# Fitting an antibody to the helical face of a J domain

The surface this antibody covers is mostly helix, with a run of lysines set among tyrosines and an exposed leucine. It belongs to the J domain of the uncharacterized J domain-containing protein C63.13 from Schizosaccharomyces pombe. The structures described here are computational estimates, as is every gain, loss or lack of change in stability; none is measured.

Target sequence: DYYAILNITPKASAEEIKYAYKKAALETHPDRVSPSARARATEQFQLVNEAYYVLSDNSRRAQYDRES

Starting antibody Fv: VH: QVQLVQSGAEVKKPGSSVKVSCKASGYTFSSYILEWVRQAPGQGLEWMGIILLGDNTEFYNQRFKGRVTITADESTSTAYMELSSLRSEDTAVYYCARAIGPFDDGLGLWGQGTLVTVSS VL: DIVMTQTPLSLSVTPGQPASISCRSSQSLLGFDGTSSLHWYLQKPGQSPQLLIYEVSKRASGVPDRFSGSGSGTDFTLKISRVEAEDVGVYYCMQTAQFPYTFGQGTKLEIK

Folding the sequences together gives this model.
């Protein structure tokens, strides 16, 4: 669930999605963690980027909401 | 009036630390992103770090190698930037700046700047 | 780190004439949402920087329409259609596509 990945609701505005992405990207950024945690952080960072790719575009978001 | 007011100029010795405050007024402090930028005399702008004020999530420019710490106190609407292990090349004007809107990256509101002079 | 390169570094303009400042990034600034995270600031003598243009082409509140921005990807331009005396200062571009955020080295604009 992409909304859960960004810690927002399906009612979030486009601006709220952008802010939530920035927060999640900062929290999961591989440079923020020790080398031993970097692989896990990279996986979470990729999930955050995937969620934003879908939710930041009106068409992709609408399709996602219909199929969910 | 929407503004950011920073603490006054400081003169510091090498090896010490400085903590610059940035008090916000006229808007909902926790809704915005705040960033710190410095400018050495006669030089350009250098980004230091960012804090998301709602939950104090922060990220720093690795150039400072852990010497910078950005914090905020929501109850006083004040952000802080602390730079430790000061060197002469840290002499600069330090700015806090807020994004133009809660969700934007452009820095639309700037503090007046705080001159920190590091000399022996 | 993304390197932001401004040209020219200094520029002298006759009042009323146009000015153009280029900013080039070492990597694309295009985001997943199709927008580029490139912003322009003016620092007038003795003042804090002030935002002119954000997200390539959006003028900040109170900025005259003689200022415009354009570009995409790695090449961006700030234009002033008619330079006025109050436009004197140093112009900086800034990228916010990737941490750490970085500024161009600045372009000093003077009046002839």
């Amino acid at each position: 669930d992409y909304y859960a990945i960004l810690n927002i609701t399906p009612k979030a505005s486009a601006e709220e999605i952008k802010y939530a992405y920035k927060k999640a990207a900062l929290e999961t950024h591989p440079d923020r963690v020790s080398p031993s945690a970097r692989a896990r952080a990279t996986e979470q960072f990729q999930l955050v980027n995937e969620a934003y790719y879908v939710l930041s575009d009106n068409s992709r978001r609408a399709q996602y909401d219909r199929e969910s | 009036q929407v503004q950011l007011v920073q603490s006054g100029a400081e003169v510091k010795k090498p090896g010490s630390s400085v903590k610059v405050s940035c008090k916000a007024s006229g808007y909902t402090f926790s809704s915005y992103i705040l960033e710190w930028v410095r400018q050495a005399p006669g030089q350009g702008l250098e980004w230091m770090g960012i804090i998301l004020l709602g939950d104090n999530t922060e990220f720093y420019n690795q150039r400072f190698k852990g010497r910078v710490t950005i914090t905020a106190d929501e109850s006083t609407s004040t952000a802080y930037m602390e730079l430790s292990s000061l060197r002469s090349e840290d002499t600069a004007v330090y700015y806090c700046a807020r994004a133009i809107g809660p969700f934007d990256d452009g820095l639309g509101l700037w503090g007046q700047g705080t001159l920190v002079t590091v000399s022996s | 780190d993304i390197v932001m390169t401004q040209t020219p570094l200094s520029l002298s303009v006759t009042p009323g004439q146009p000015a153009s400042i280029s900013c080039r990034s070492s990597q694309s600034l295009l985001g997943f949402d199709g927008t580029s995270s490139l912003h322009w600031y003016l620092q007038k003598p003795g003042q804090s920087p002030q935002l002119l243009i954000y997200e390539v082409s959006k003028r900040a509140s109170g900025v005259p329409d003689r200022f415009s921005g354009s570009g995409s990807g790695t090449d961006f331009t700030l234009k002033i259609s008619r330079v006025e005396a109050e436009d004197v200062g140093v112009y900086y571009c800034m990228q916010t596509a990737q941490f750490p955020y970085t500024f161009g080295q600045g372009t000093k604009l003077e009046i002839k």

Antibody residues carry H: for the heavy chain or L: for the light chain and are numbered sequentially along each. Residues without a prefix belong to the target. Each trial makes one substitution in the incumbent, the best design so far, within the antibody's binding loops (CDRs).

## CDR-H3 and CDR-L1

Trial 1 changes H:aspartate 105 to arginine in CDR-H3 and is predicted to destabilize the complex. The aspartate forms a salt bridge with the target's Lys22. The arginine cannot be placed reliably, but reversing the charge would remove that attraction and could put repulsion in its place.

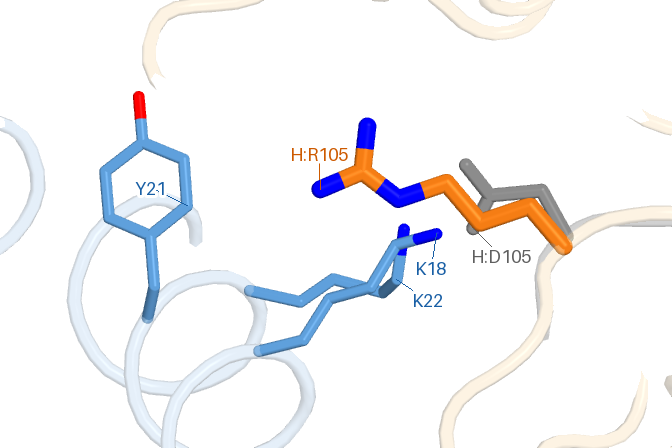
H:aspartate 105 (gray) to arginine (orange), overlaid on the earlier pose, with target residues Lys18, Tyr21 and Lys22 in blue. The close-ups each come from a single predicted structure, whose polar contacts are dashed; only those that persist from model to model count as bonds in the text.

In trial 2, changing L:phenylalanine 32 to arginine in CDR-L1 is predicted to destabilize the complex. The phenylalanine ring lies against Asn49, Tyr52 and Tyr53. Where the arginine would settle is uncertain, though a flexible, charged side chain is plausibly a poor replacement on this largely aromatic patch.

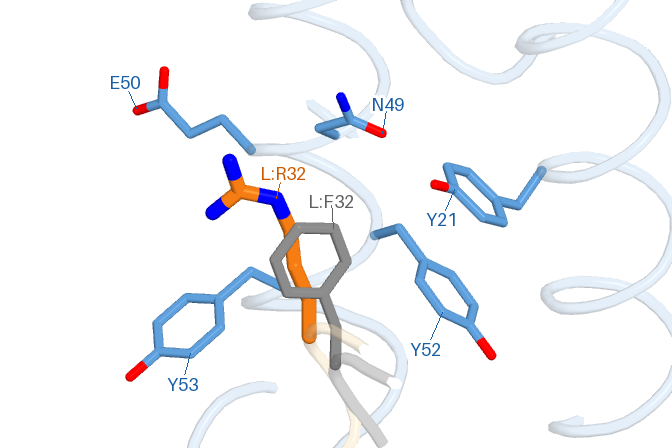
L:phenylalanine 32 to arginine, with target residues including Asn49, Tyr52 and Tyr53.

## CDR-H2 along Lys23 and Leu26

Trial 3 takes H:isoleucine 50 to aspartate, and the prediction is a less stable complex. The isoleucine only grazes Leu26, and the variant has no dependable geometry, so the contacts explain little. One possibility is that a charge is costly in a sheltered spot that helps support the loop.

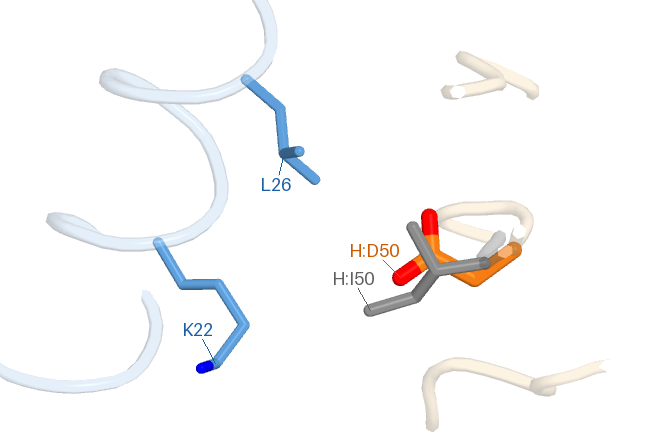
H:isoleucine 50 to aspartate, overlaid on the earlier pose, with target Lys22 and Leu26.

Changing H:threonine 57 to isoleucine, in trial 4, is predicted to stabilize the complex. Threonine touches only Leu26, whereas isoleucine also reaches Lys23 and Glu27. Nearby, H:Asp55 gains a hydrogen bond to Tyr19. Even charged residues have hydrocarbon stems, and isoleucine probably benefits from the nonpolar surface these form beside the leucine. H:Ile57 becomes part of the incumbent.

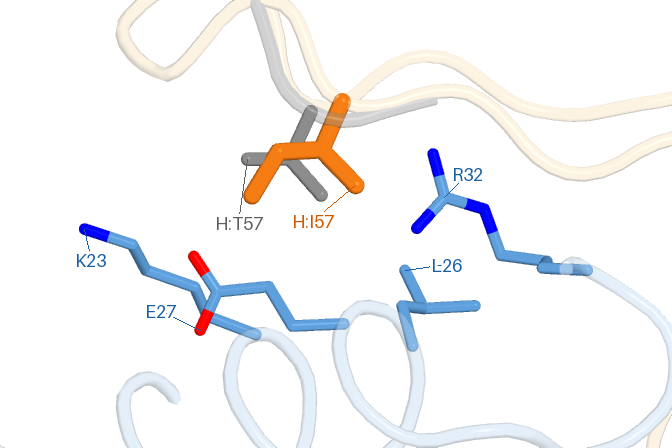
H:threonine 57 to isoleucine, with target Lys23, Leu26, Glu27 and Arg32.

Trial 5 converts H:isoleucine 57 to lysine, which is predicted to destabilize the complex. Lysine might seem a natural partner for Glu27, but Lys23 and Arg32 are also close. Its placement is unresolved, so we can only infer that a positive charge here does not repay the loss of isoleucine's compact fit.

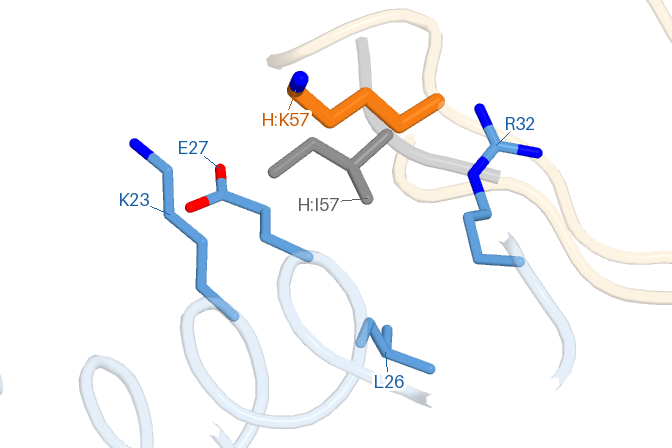
H:isoleucine 57 to lysine, with target Lys23, Leu26, Glu27 and Arg32.

With H:isoleucine 57 to phenylalanine, trial 6 is predicted to destabilize the complex severely. No trustworthy arrangement emerges for the ring, which may be too bulky for the space against Lys23, Leu26 and Glu27. Together, the variants at this position suggest that shape matters as well as hydrophobicity. The isoleucine stays.

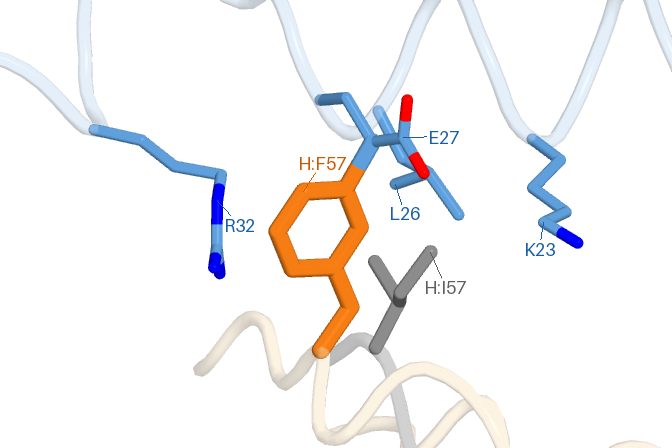
H:isoleucine 57 to phenylalanine, with target Lys23, Leu26, Glu27 and Arg32.

In trial 7, H:aspartate 55 to phenylalanine is predicted to make the complex less stable. The aspartate rests against Lys23, pairs with its charge and hydrogen-bonds to Tyr19. The phenylalanine's position is uncertain, but its side chain could supply neither polar interaction in any orientation.

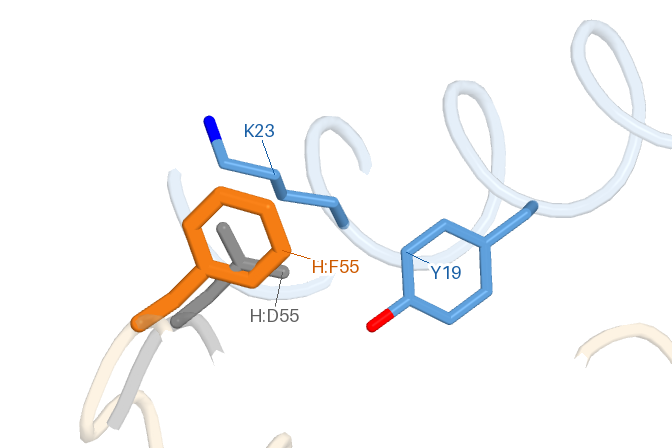
H:aspartate 55 to phenylalanine, with target Tyr19 and Lys23.

## Around Tyr52 and Lys22

Trial 8 changes L:phenylalanine 32 to methionine and leaves predicted stability about the same. In the incumbent, the ring contacts Tyr52 and Tyr53 while the backbone hydrogen-bonds to Arg60. Methionine keeps all of this and also touches Asn49. Set beside the arginine result, this suggests that the patch favors a sizeable nonpolar group, aromatic or not. The incumbent retains phenylalanine.

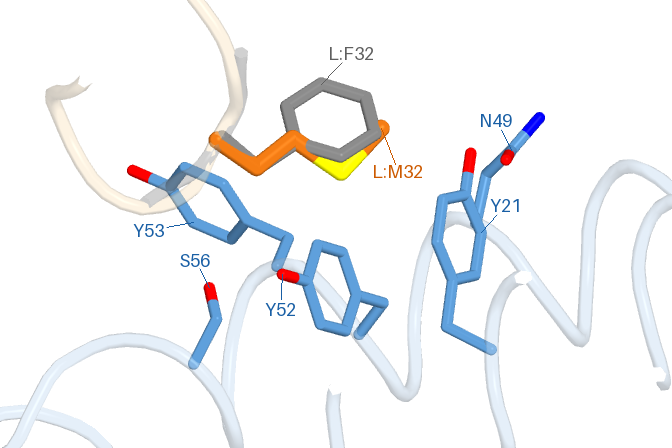
L:phenylalanine 32 to methionine, with target residues including Asn49, Tyr52 and Tyr53.

The substitution in trial 9, H:aspartate 105 to serine, is predicted to destabilize the complex. Serine cannot be located with confidence, but it has no charge with which to form the salt bridge to Lys22. Since both a small neutral residue and a large positive one fall short, the negative charge itself appears to matter.

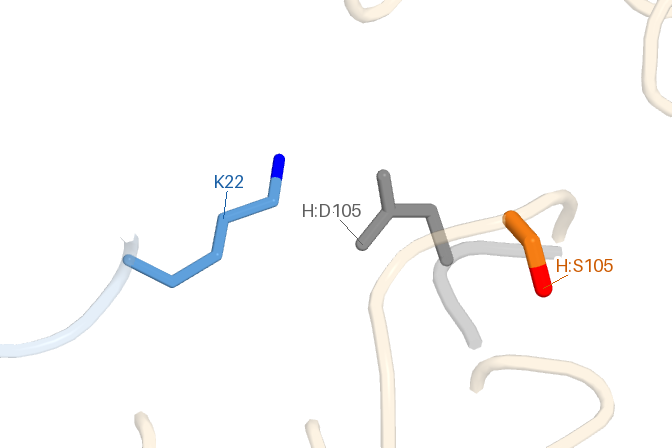
H:aspartate 105 to serine, with target Lys22.

Trial 10 switches L:aspartate 33 to histidine in CDR-L1, and a large destabilization is predicted. The aspartate accepts a hydrogen bond from Tyr52. A bulkier, mostly neutral ring might disrupt that bond or crowd its neighbors, but without a reliable structure for the variant, the size of the loss remains unexplained.

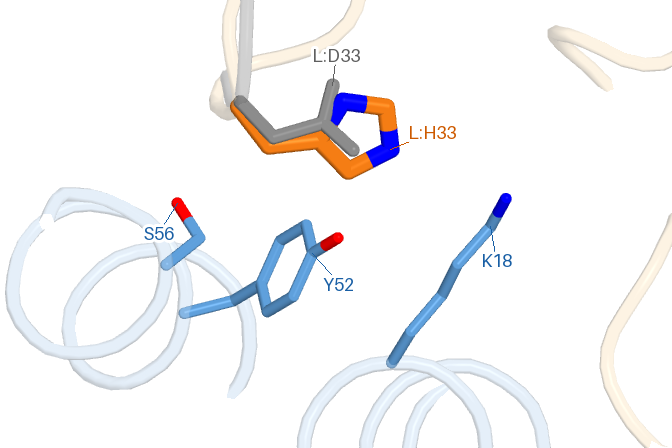
L:aspartate 33 to histidine, overlaid on the earlier pose, with target Lys18, Tyr52 and Ser56.

## The helix from Tyr19 to Leu26

In trial 11, changing H:glycine 54 to arginine in CDR-H2 is predicted to stabilize the complex. Glycine makes no lasting contact with the target, while arginine lies against Tyr19. H:Asp55 also settles against that tyrosine, and L:Phe99 picks up Lys22. Arginine's flat, charged end often associates well with aromatic rings, which may explain its success on a lysine-rich surface. H:Arg54 is carried forward alongside H:Ile57.

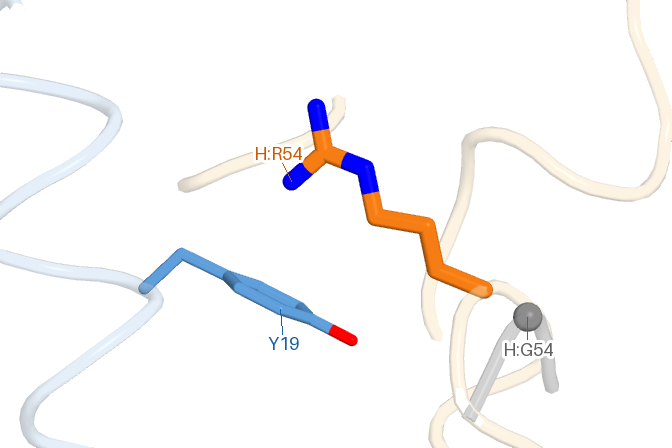
H:glycine 54 to arginine, with target Tyr19.

Trial 12, L:phenylalanine 99 to tyrosine in CDR-L3, is predicted to have little effect on stability. Phenylalanine contacts Lys22 and Leu26, and tyrosine keeps only the leucine. The added hydroxyl seems to bring no net benefit, and the lost contact no clear cost. Phenylalanine remains in the incumbent.

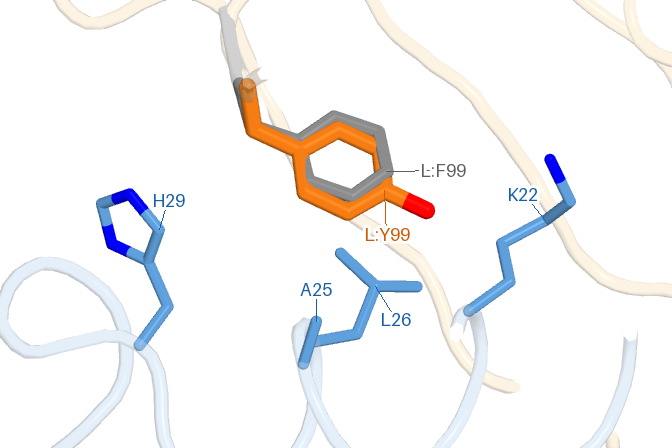
L:phenylalanine 99 to tyrosine, with target Lys22, Ala25, Leu26 and His29.

Taking H:arginine 54 to leucine in trial 13 is predicted to destabilize the complex. Both side chains touch Tyr19, so the contact alone does not separate them. Arginine's advantage over both leucine and glycine could come from its reach or from attraction between its charge and the aromatic ring.

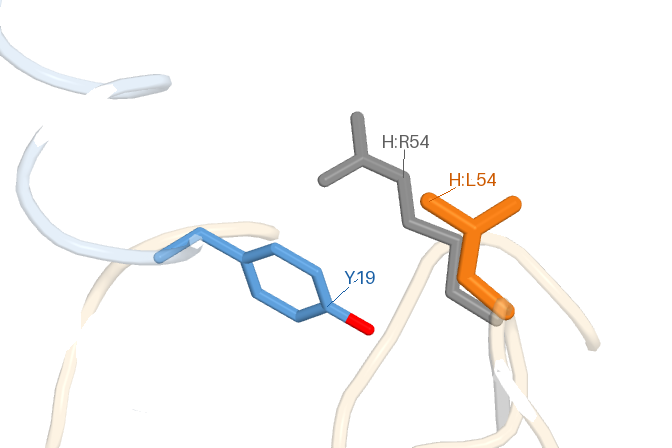
H:arginine 54 to leucine, with target Tyr19.

Trial 14 changes H:isoleucine 33 to aspartate in CDR-H1 and is predicted to stabilize the complex strongly. Isoleucine merely leans on Lys22, whereas aspartate forms a salt bridge with it, joining H:Asp105 at the same lysine. Meanwhile, H:Ile57 trades its contact with Lys23 for one with Arg32.

The likely source of the gain is that a charged target residue now has a complementary partner in place of a greasy one. Location matters, since the same exchange at H:Ile50, beside a leucine, is unfavorable. H:Asp33 joins the incumbent.

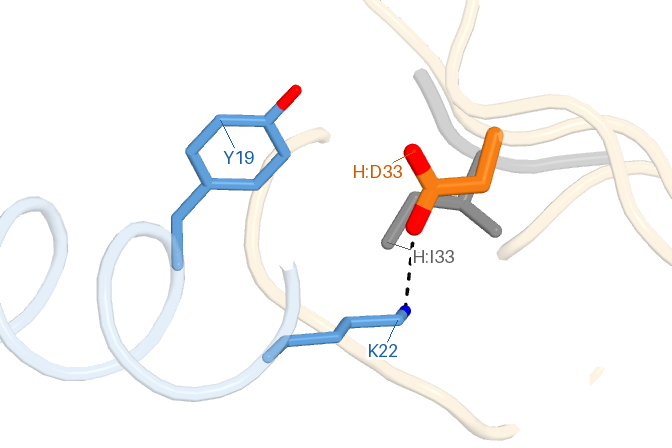
H:isoleucine 33 to aspartate, with target Tyr19 and Lys22.

## CDR-H2 between Arg32 and Tyr19

In trial 15, H:phenylalanine 59 to aspartate is predicted to destabilize the complex. The ring spans Leu26, His29 and Asp31. Aspartate keeps Leu26 and gains a salt bridge to Arg32, but gives up the others. H:Ile57 shifts from Arg32 back to Lys23, the framework residue H:Gln62 loses touch with Asp31, and L:Phe99 loses a backbone hydrogen bond to His29. The new salt bridge apparently cannot make up for this wider loosening.

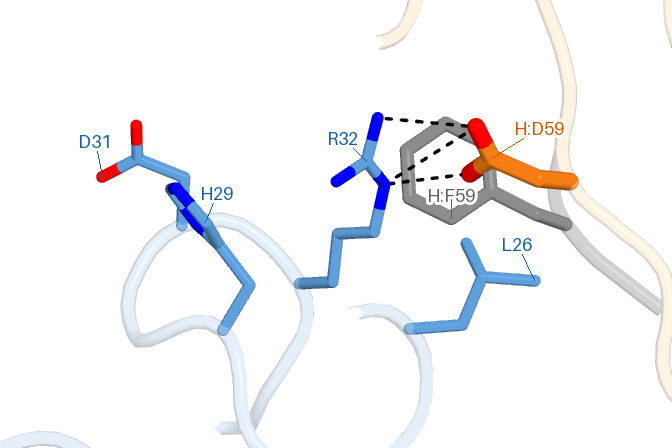
H:phenylalanine 59 to aspartate, with target Leu26, His29, Asp31 and Arg32.

Trial 16 turns H:glutamate 58 to alanine, and the complex is predicted to lose stability. This position hydrogen-bonds to Arg32 through its backbone, and alanine preserves that bond. The contacts therefore do not account for the result, although longer-range attraction between the glutamate and the target's basic residues might.

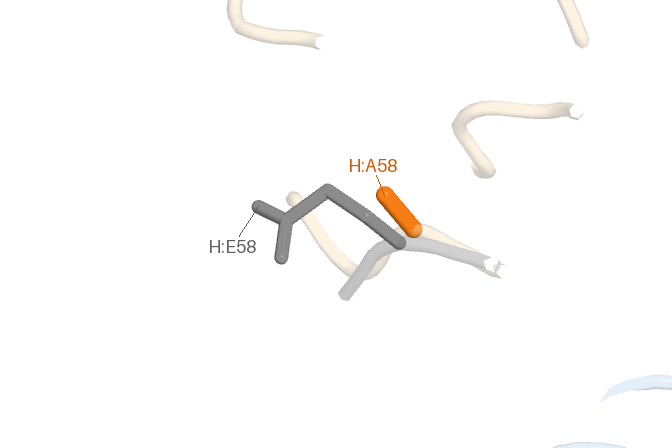
H:glutamate 58 to alanine, with no target residue near enough to be drawn.

Changing H:aspartate 55 to isoleucine in trial 17 is predicted to destabilize the complex sharply. Isoleucine still touches Lys23, but the salt bridge is gone, along with the hydrogen bond and close contact to Tyr19. H:Leu52 also loses its contact with Lys23. As with phenylalanine at this position, nonpolar bulk seems unable to stand in for a well-placed carboxylate.

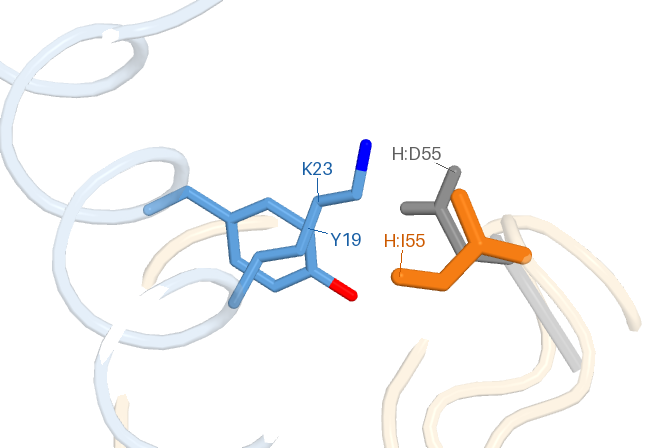
H:aspartate 55 to isoleucine, with target Tyr19 and Lys23.

Trial 18 changes H:leucine 52 to valine and is predicted to destabilize the complex greatly. Leucine nestles among Tyr19, Lys22, Lys23 and Leu26, while the shorter valine only brushes Tyr19 and Leu26. H:Asp55 also loses its hold on Tyr19, hydrogen bond included. H:Asp33 now touches and hydrogen-bonds to that tyrosine, and L:Thr35 gains a hydrogen bond to Lys18, but these additions apparently cannot offset the poorer fit at the center.

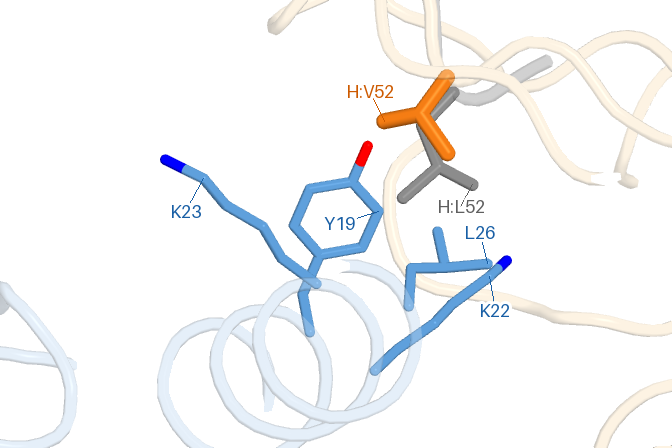
H:leucine 52 to valine, with target Tyr19, Lys22, Lys23 and Leu26.

## The whole interface

The best design overall is the one from trial 14. It combines H:threonine 57 to isoleucine, H:glycine 54 to arginine and H:isoleucine 33 to aspartate. Its interface is modelled with confidence, and its complex is predicted to be far more stable than the starting one.

Final sequence: VH: QVQLVQSGAEVKKPGSSVKVSCKASGYTFSSYDLEWVRQAPGQGLEWMGIILLRDNIEFYNQRFKGRVTITADESTSTAYMELSSLRSEDTAVYYCARAIGPFDDGLGLWGQGTLVTVSS VL: DIVMTQTPLSLSVTPGQPASISCRSSQSLLGFDGTSSLHWYLQKPGQSPQLLIYEVSKRASGVPDRFSGSGSGTDFTLKISRVEAEDVGVYYCMQTAQFPYTFGQGTKLEIK

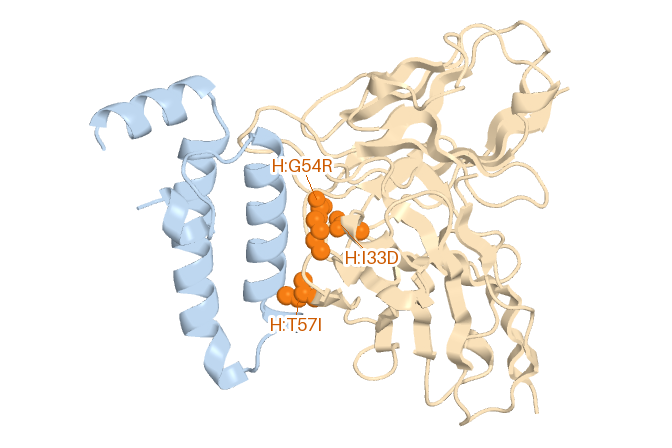
The whole final complex, with the target in pale blue, the antibody in pale orange and the side chains that differ from the start as orange spheres.

## What this surface asks of a binder

The predictions favor acidic side chains placed directly at the target's lysines: H:Asp33 and H:Asp105 at Lys22, and H:Asp55 between Lys23 and Tyr19. L:Glu55 pairs similarly with Lys18, though no trial tests it. They also favor keeping H:Glu58 and L:Asp33, for less clear reasons, as the latter's hydrogen bond to Tyr52 is not among the final contacts.

Between these charges, the preference is for nonpolar side chains that fit: leucine's reach at H:52, isoleucine's compact shape at H:57 and a phenylalanine ring at H:59, all meeting Leu26. Against Tyr19, arginine is the best of the residues tried at H:54. The light chain allows some latitude, with phenylalanine or methionine at L:32 and phenylalanine or tyrosine at L:99.

The changes to avoid, by these predictions, are positive charges at H:57, H:105 or L:32, a shorter side chain at H:52, a ring at H:57 or L:33, and hydrophobic replacements for H:Asp55. Nor does acid help everywhere on this basic face. Aspartate is favored where it meets a lysine, and disfavored at H:50 and H:59, where it replaces a nonpolar neighbor of Leu26.